User: What surface of basic phospholipase A2 beta-bungarotoxin A1 chain, from Bungarus caeruleus, does this nanobody cover?

Target: NLINFMNMIRYTIPCEKTWGEYTNYGCYCGAGGSGTPIDALDRCCYVHDNCYGDAEKIHKCSPKTQSYSYKLTRRTIICYGAAGTCARIVCDCDRTAALCFGDSEYIEGHKRIDTKRYCQ

Starting binder: EVQLLESGGGEVQPGGSLRLSCAASGFTFSSYVMSWYRQAPGKQREWVSTINKHGLSLYAESVKGRFTISRDNAKNTLYLQMSSLRAEDTAVYYCAKYGPTYNFTPTDRLSWGQGTLVTVKP

Folding the sequences together gives this model.
Amino acid sequence: NLINFMNMIRYTIPCEKTWGEYTNYGCYCGAGGSGTPIDALDRCCYVHDNCYGDAEKIHKCSPKTQSYSYKLTRRTIICYGAAGTCARIVCDCDRTAALCFGDSEYIEGHKRIDTKRYCQ
Amino acid sequence: EVQLLESGGGEVQPGGSLRLSCAASGFTFSSYVMSWYRQAPGKQREWVSTINKHGLSLYAESVKGRFTISRDNAKNTLYLQMSSLRAEDTAVYYCAKYGPTYNFTPTDRLSWGQGTLVTVKP
């Protein structure tokens, strides 16, 4: 669920950043999404949005509310559960994005952009 | 193979102007978001400006109103027009293309060139 995802994000991002700074960034981080991702962090969000879309449409899951079992280790995030279940599918979506956020540069000028203008 | 070749740097007086160019090859230039970064001696590399594929631009606060990023997709060239230059603009300037992260990749990779030195005399 989104609380699980928030905890993964808090774990992977630099300690001086808050998870909220990743909720309105570029063209895809936050509500909705359109156009070409403007950088690597924005592309993390693009991939995550599509992952949730596939979970909803193909696998009939509810990604925002699906709880799952996971473990935060020093090196990575481990998702539990049988492959193909909604818990595992959604956990894998969130894991992929959280690790991507931690490995991507945060550009201050790319947060809170005018998406109607810049995301065509 | 991606190649980015910056040019146009040099020495200028305060208040002067320079135009930087970046010749791009090895990728479909018109399809990518492009950026300029700079690195002053002893400092970390910092973001300067970004331009999307349609020519719309974003700027670091420190350069707004003085710098203009532009692109010529027919010539595969990125530009940075710098005016009202100040001593704090002295740096090596880098043209950058963000790497493909379409597949799951935990590491973002920027491609950039060797840079071009801009020196603003005191």
């Amino acid at each position: 669920n989104l609380i699980n995802f928030m905890n993964m994000i808090r774990y992977t991002i630099p300690c001086e950043k808050t998870w909220g700074e990743y909720t309105n960034y570029g063209c895809y981080c936050g509500a909705g999404g359109s156009g070409t991702p403007i950088d690597a962090l924005d592309r993390c969000c693009y991939v995550h949005d599509n992952c949730y879309g596939d979970a909803e449409k193909i696998h009939k899951c509810s990604p925002k509310t699906q709880s799952y079992s996971y473990k935060l280790t020093r090196r990575t995030i481990i998702c539990y559960g049988a492959a193909g279940t909604c818990a595992r599918i959604v956990c894998d979506c969130d894991r992929t994005a959280a690790l991507c956020f931690g490995d991507s540069e945060y550009i201050e000028g790319h947060k809170r952009i005018d998406t109607k203008r810049y995301c065509q | 193979e991606v190649q980015l070749l910056e040019s146009g740097g040099g020495e200028v007086q305060p208040g002067g102007s320079l135009r930087l160019s970046c010749a791009a090859s090895g990728f479909t230039f018109s399809s990518y978001v492009m950026s300029w970064y700079r690195q002053a001696p002893g400092k970390q590399r910092e973001w300067v400006s970004t331009i999307n594929k349609h020519g719309l631009s974003l700027y670091a606060e420190s350069v707004k109103g003085r710098f203009t990023i532009s692109r010529d997709n027919a010539k595969n060239t990125l530009y940075l027009q710098m005016s009202s230059l100040r001593a704090e603009d002295t740096a090596v300037y880098y043209c950058a293309k963000y790497g493909p992260t379409y597949n799951f990749t935990p590491t973002d990779r920027l491609s950039w060139g060797q840079g071009t030195l801009v020196t603003v005399k005191p």

Advisor: The site spans helices and loops, including the target's C-terminal stretch, though the starting binder has no reliable placement there. Every structure and binding outcome here is computed, not measured. Numbering is sequential along each chain rather than by antibody convention.

User: State how Ser57Ala, in CDR2 of this unplaced binder, alters the interaction.

Advisor: The predicted interaction is enhanced, making this design the incumbent. Ala57 forms a backbone hydrogen bond with target Tyr118. Dropping the hydroxyl may help this segment settle against the target.

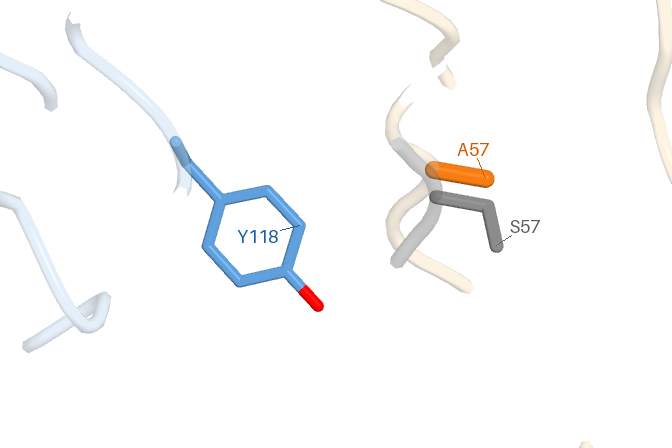
Ser57Ala beside target Tyr118, with the old side chain gray, the new one orange and target residues blue. These views use one predicted model apiece and draw its polar contacts as dashes; the text follows the consensus of the predictions, so the two can differ.

User: Binder Leu58 rests against target Ile113 and Tyr118, Pro100 grazes target Arg43, and Phe104 meets target Thr96. How does Leu58His/Pro100Asp/Phe104His look for binding?

Advisor: Very poor; predicted binding deteriorates sharply, leaving no dependable pose. Replacing nonpolar side chains with polar ones may spoil the packing, but no single substitution can be blamed.

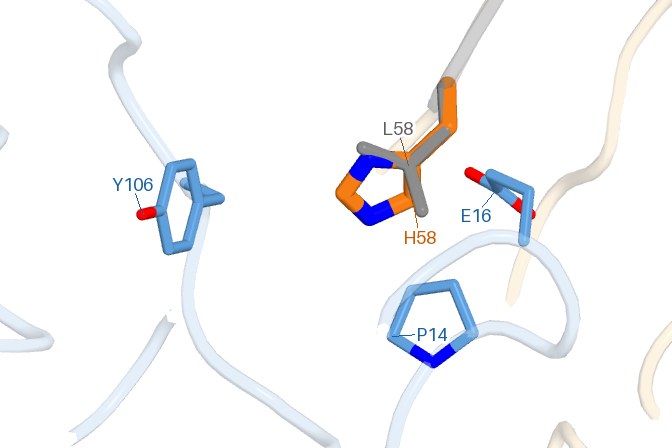
Leu58His with target Pro14, Glu16 and Tyr106, the old binder overlaid on the new pose.

User: Binder Lys53 hydrogen-bonds to target Thr36, and His54 to target Gln120's backbone. Does Lys53Tyr/His54Tyr/Phe104Trp, which also changes the residue against target Thr96, make the binder stickier?

Advisor: No, it is predicted to be far less sticky. Its placement becomes uncertain, perhaps because the larger aromatics together crowd the interface.

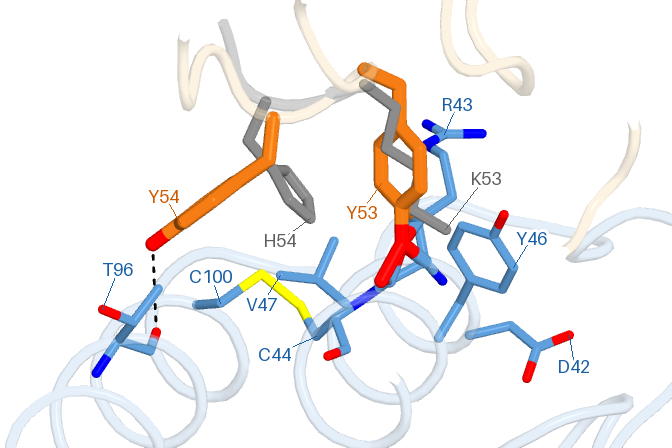
Lys53Tyr/His54Tyr with target Arg43, Tyr46, Val47 and Thr96, the old binder overlaid on the new pose.

User: Leu56 in CDR2 lies against target Tyr118. Will the target be bound less tightly after Leu56Phe?

Advisor: Yes, much less tightly in the prediction, with no convincing pose. A rigid ring may not fit where branched leucine does.

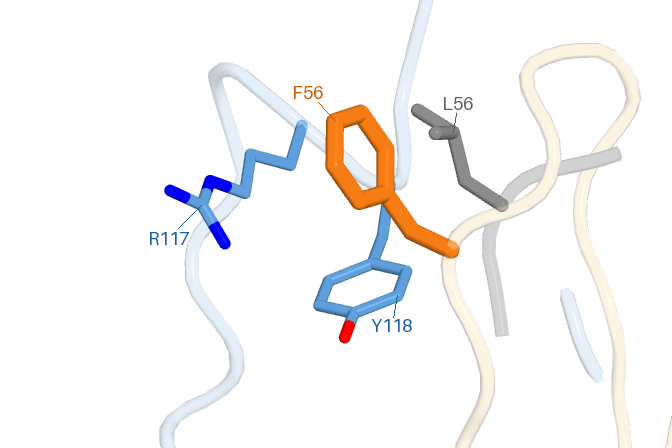
Leu56Phe with target Arg117 and Tyr118.

User: Val33 in CDR1 contacts target Ile38, while CDR3's Thr101 and Leu110 brush target Arg43 and Glu105, respectively. Say what Val33Ile/Thr101Asp/Leu110Tyr does to the interaction.

Advisor: Nothing notable; the modelled interaction holds, and the incumbent stays. Ile33 still meets target Ile38, Asp101 has no stable partner, and Tyr110 only skims the surface. The pose shifts, bringing binder Tyr102 against target Arg43 and Val47 but costing Lys53 its hydrogen bond, possibly an even trade.

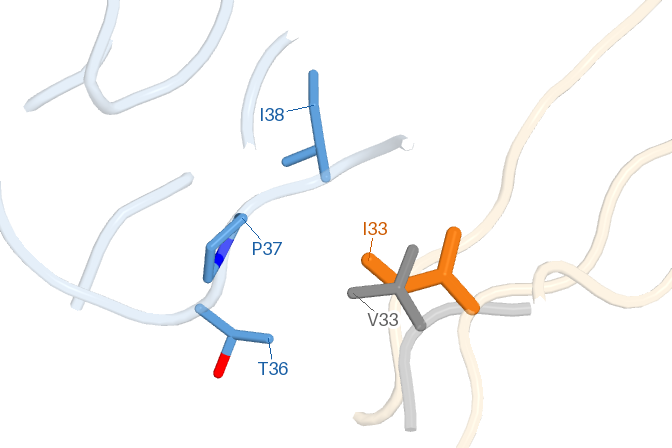
Val33Ile with target Thr36, Pro37 and Ile38.

User: Is Lys53Thr bad news for binding, given lysine's hydrogen bond to target Thr36?

Advisor: No, the prediction is neutral. Thr53 only grazes that residue, and backbone bonding to target Tyr118 passes from binder Ala57 to Asn52 and Leu56. The lysine's bond seems dispensable.

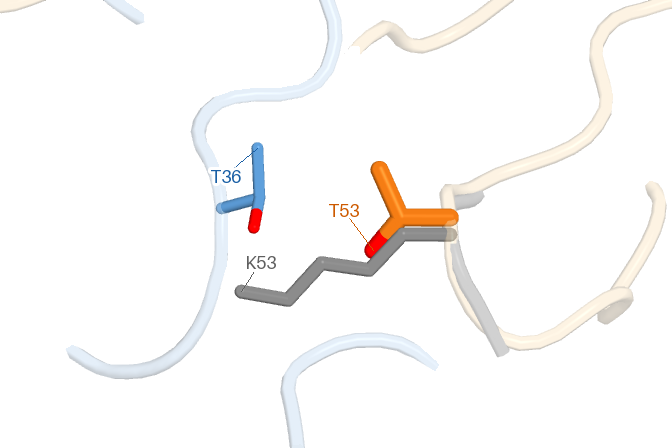
Lys53Thr with target Thr36.

User: Binder Val33 and Leu56 touch target Ile38 and Tyr118, respectively, while Thr105 has no lasting contact. How does Val33Ile/Leu56Ser/Thr105Ser alter the interaction?

Advisor: The computed interaction is greatly diminished, with no reliable placement. Losing leucine's hydrophobic surface is a plausible cause, since Ile33 is tolerated elsewhere, but this design doesn't isolate it.

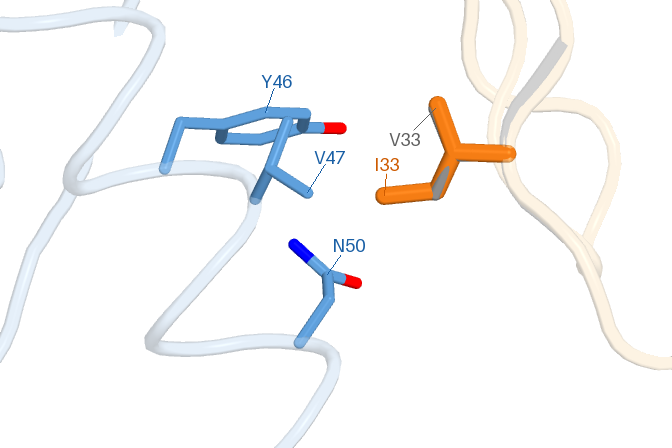
Val33Ile with target Tyr46, Val47 and Asn50, the old binder overlaid on the new pose.

User: Binder Leu56 and Leu58 both lean on target Tyr118, while Pro106 in CDR3 lacks a steady partner. How does Leu56Phe/Leu58Ser/Pro106Asn look?

Advisor: Very poor; expected binding falls steeply, and the pose is unresolved. Leu56Phe does comparable damage alone, so the other substitutions' effects are unclear.

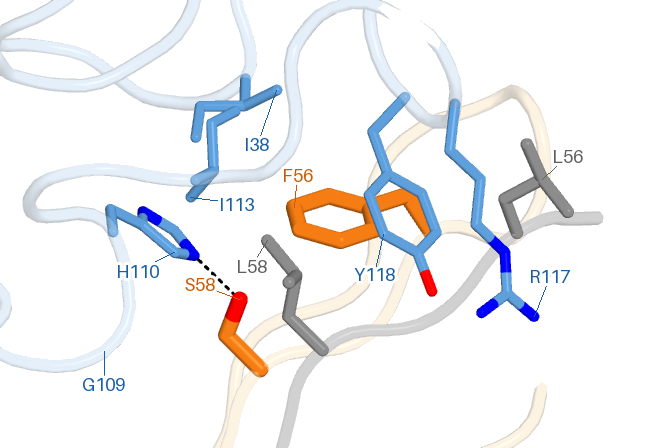
Leu56Phe/Leu58Ser with target His110, Ile113, Arg117 and Tyr118.

User: Does Pro106Arg, replacing that unengaged proline, make the binder stickier?

Advisor: No, about equally sticky, as modelled. Arg106 forms a salt bridge with target Asp103, but the pose shifts and binder Lys53 loses its hydrogen bond. Gains and losses may cancel.

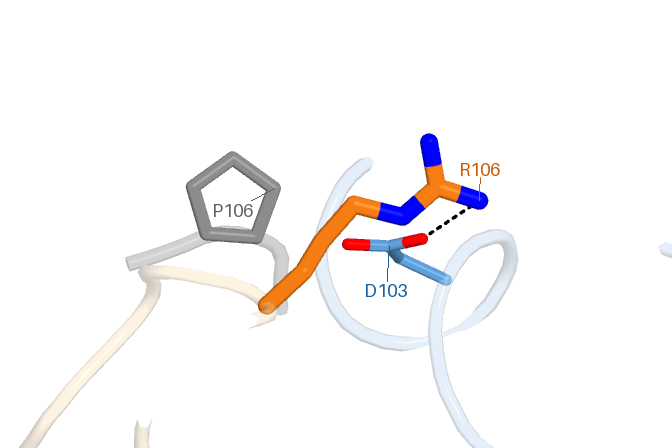
Pro106Arg with target Asp103, the old binder overlaid on the new pose.

User: His54 in CDR2 hydrogen-bonds to target Gln120's backbone. Will the target be held less tightly after His54Met?

Advisor: No, about equally tightly, by prediction. Met54 hardly reaches that glutamine, but in the shifted pose binder Tyr102 hydrogen-bonds to target Arg43, perhaps compensating.

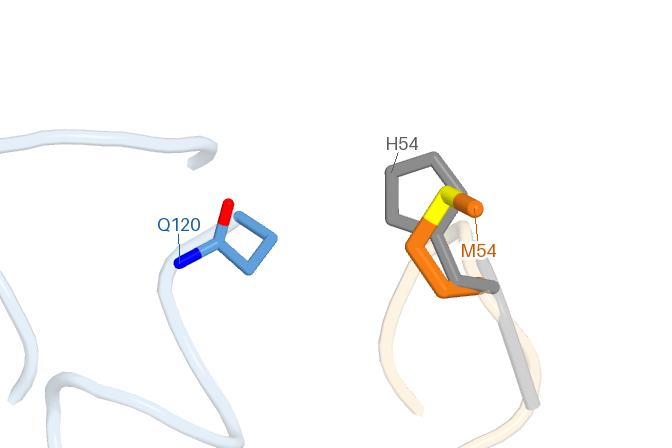
His54Met with target Gln120.

User: Say what His54Lys, replacing the same hydrogen-bonding histidine, does to the interaction.

Advisor: It tightens the predicted interaction and joins Ser57Ala in the incumbent. Lys54 lies against target Gln120, the pose moves, and binder Arg109 gains a hydrogen bond to target Asp103's backbone. Unlike neutral methionine, lysine may suit the negative charge at the target's C-terminus.

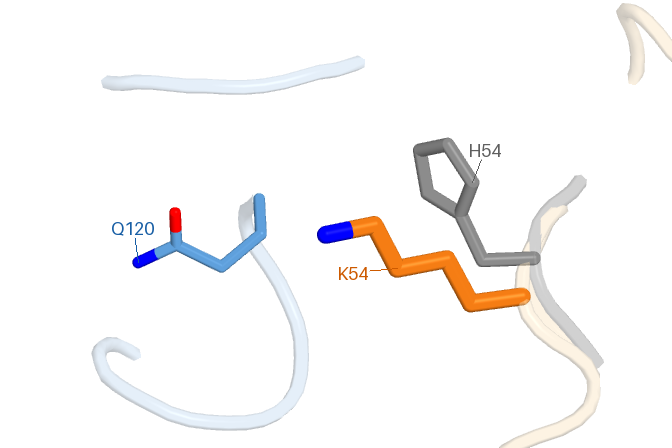
His54Lys with target Gln120.

User: Binder Leu58 sits by target Ile113 and Tyr118. Is Leu58Met bad news?

Advisor: Yes, predicted binding suffers badly, and no trustworthy pose remains. Methionine is also hydrophobic, so leucine's branched shape probably matters.

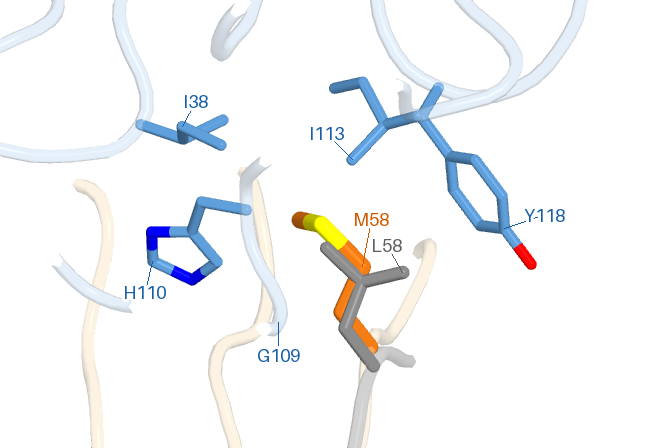
Leu58Met with target Ile38, His110, Ile113 and Tyr118.

User: Binder Pro106 still has no consistent contact. State how Pro106Tyr alters the interaction.

Advisor: The modelled interaction is diminished. Tyr106 finds no partner either. Despite new contacts elsewhere in CDR3, binder Val33 leaves target Ile38, and binder Tyr98 leaves target Ala40 and Arg43. Proline's rigidity may help shape the loop.

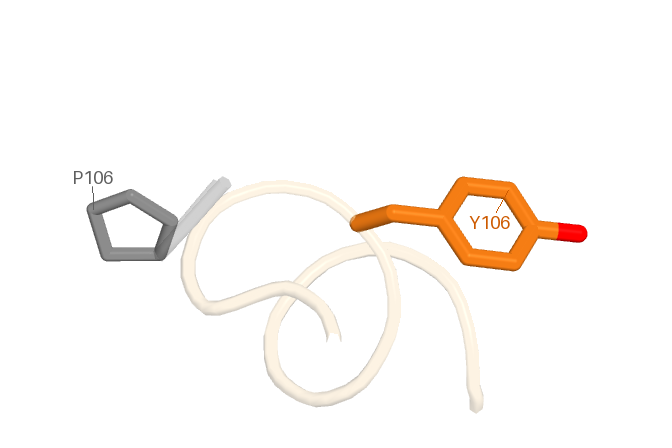
Pro106Tyr, the old binder overlaid on the new pose, with no target residue near enough to draw.

User: How does Pro106Gln look at that same unengaged position?

Advisor: Probably poor; computed binding seems to deteriorate. Gln106 hydrogen-bonds to target Asp103, but binder Tyr37 and Tyr98 lose packing against target Glu105 and Arg43, respectively. A neutral hydrogen bond may repay proline's loss less fully than arginine's salt bridge.

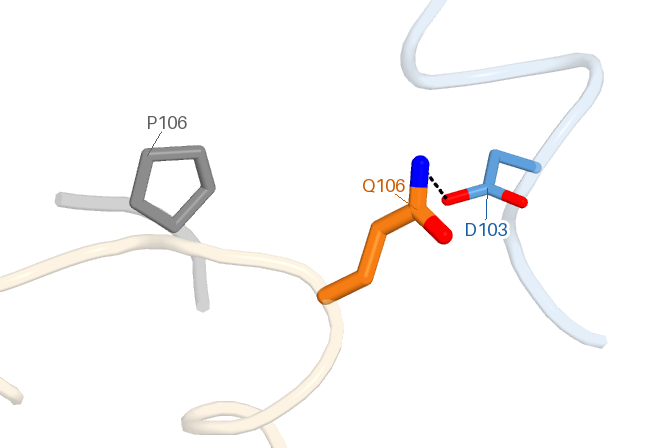
Pro106Gln with target Asp103, the old binder overlaid on the new pose.

User: Binder Thr101 now makes a backbone hydrogen bond to target Arg43. Does Thr101Gln make the binder stickier?

Advisor: No, it is expected to be about equally sticky. Gln101 has no stable contact, but binder Pro100 reaches target Thr36, and Pro106 meets target Cys44 and Val47, perhaps offsetting losses elsewhere.

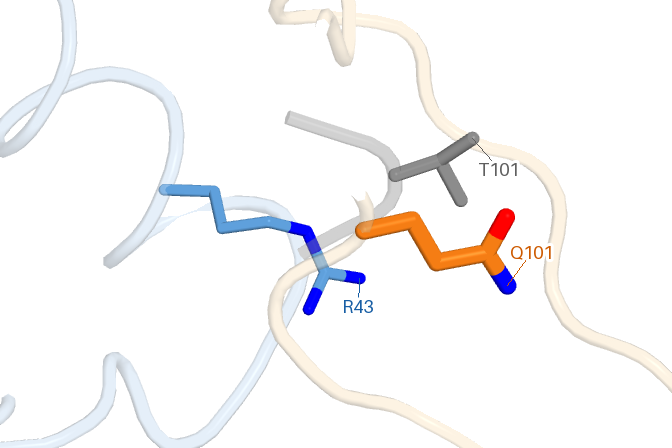
Thr101Gln with target Arg43.

User: Binder Val33 touches target Ile38, Lys53 bonds to target Thr36, and Arg109 salt-bridges target Asp103. Will the target be bound less tightly after Val33Trp/Lys53His/Arg109Ile?

Advisor: No, about as tightly in the prediction. Trp33 spreads over target Thr36, Ile38 and Tyr118, and His53 hydrogen-bonds to target Gln120's backbone, while Ile109 disengages. Broader packing may balance the lost salt bridge.

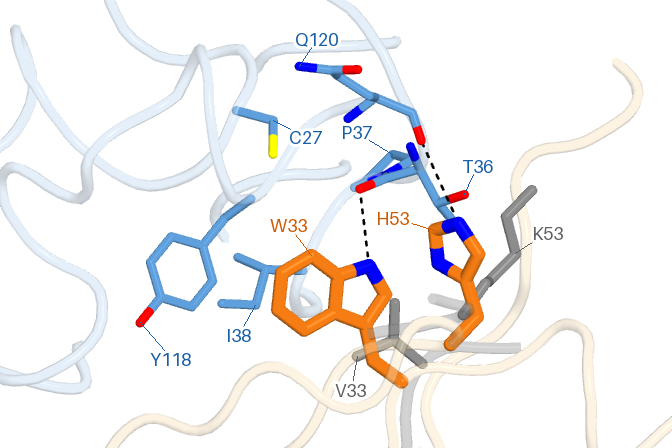
Val33Trp/Lys53His with target Thr36, Ile38, Tyr118 and Gln120.

User: In CDR3, Tyr98 covers target Asp39, Ala40 and Arg43. Binder Gly99 has no steady partner, and Thr101 has its backbone bond to that arginine. Say what Tyr98Phe/Gly99Asn/Thr101Asp does.

Advisor: It greatly tightens the predicted interaction, and this design becomes the incumbent. Phe98 keeps tyrosine's contacts and adds target Pro37 and Ile38. Asn99 has no lasting contact, and Asp101 only brushes target Arg43, which now forms a backbone hydrogen bond with binder Pro100. Losing the hydroxyl may let the ring seat more closely, but the credit belongs to the substitutions jointly.

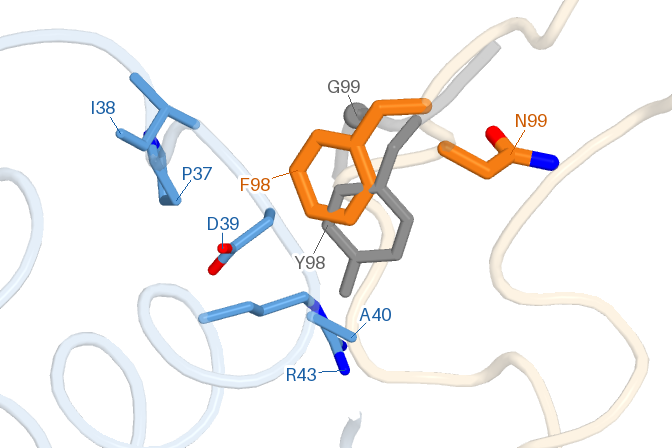
Tyr98Phe/Gly99Asn with target Pro37, Ile38, Asp39, Ala40 and Arg43.

User: Binder Lys53 still hydrogen-bonds to target Thr36. Is Lys53His alone bad news?

Advisor: No, it's neutral news for predicted binding, so the incumbent stays. His53 just skims target Thr36 and Gln120, while binder Tyr102 gains a hydrogen bond to target Tyr46. As with threonine, the lysine's bond appears replaceable.

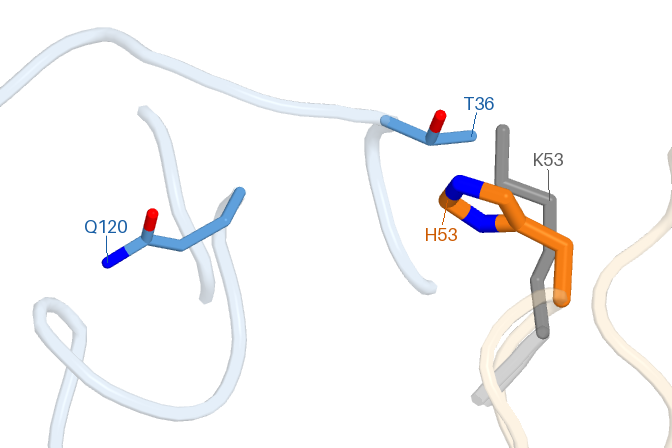
Lys53His with target Thr36 and Gln120.

User: Which design is best overall?

Advisor: The one carrying Ser57Ala/His54Lys/Tyr98Phe/Gly99Asn/Thr101Asp. It is predicted to bind far better than the start, with moderate confidence in its interface.

Final binder: EVQLLESGGGEVQPGGSLRLSCAASGFTFSSYVMSWYRQAPGKQREWVSTINKKGLALYAESVKGRFTISRDNAKNTLYLQMSSLRAEDTAVYYCAKFNPDYNFTPTDRLSWGQGTLVTVKP

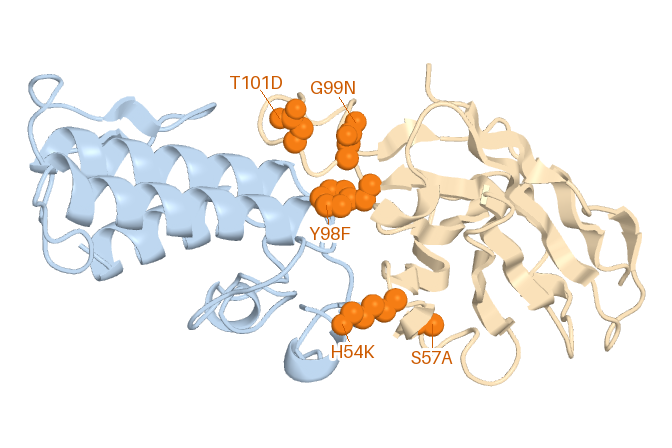
The final complex, with the target pale blue, the binder pale orange and side chains that differ from the start as orange spheres.

User: What does this target want from a binder?

Advisor: The predictions favor a hydrophobic CDR2 around target Tyr118: leucines at binder positions 56 and 58, with alanine between them making a backbone hydrogen bond. They prefer lysine at binder position 54, while 53 is permissive.

In CDR3, they favor Phe98 across target Pro37 to Ala40 and Arg43, accompanied by binder Asn99 and Asp101. Binder Pro106 rests on target Asp103, and Arg109 hydrogen-bonds to target Ser104. Elsewhere, binder Val33 meets target Ile38, and the untested binder residues Tyr37, Trp47 and Thr50 cover the target from Glu105 to His110.

The predictions argue against phenylalanine at binder position 56, methionine at 58, and tyrosine or probably glutamine at 106. Extra contacts alone often bring no predicted gain when existing ones are lost.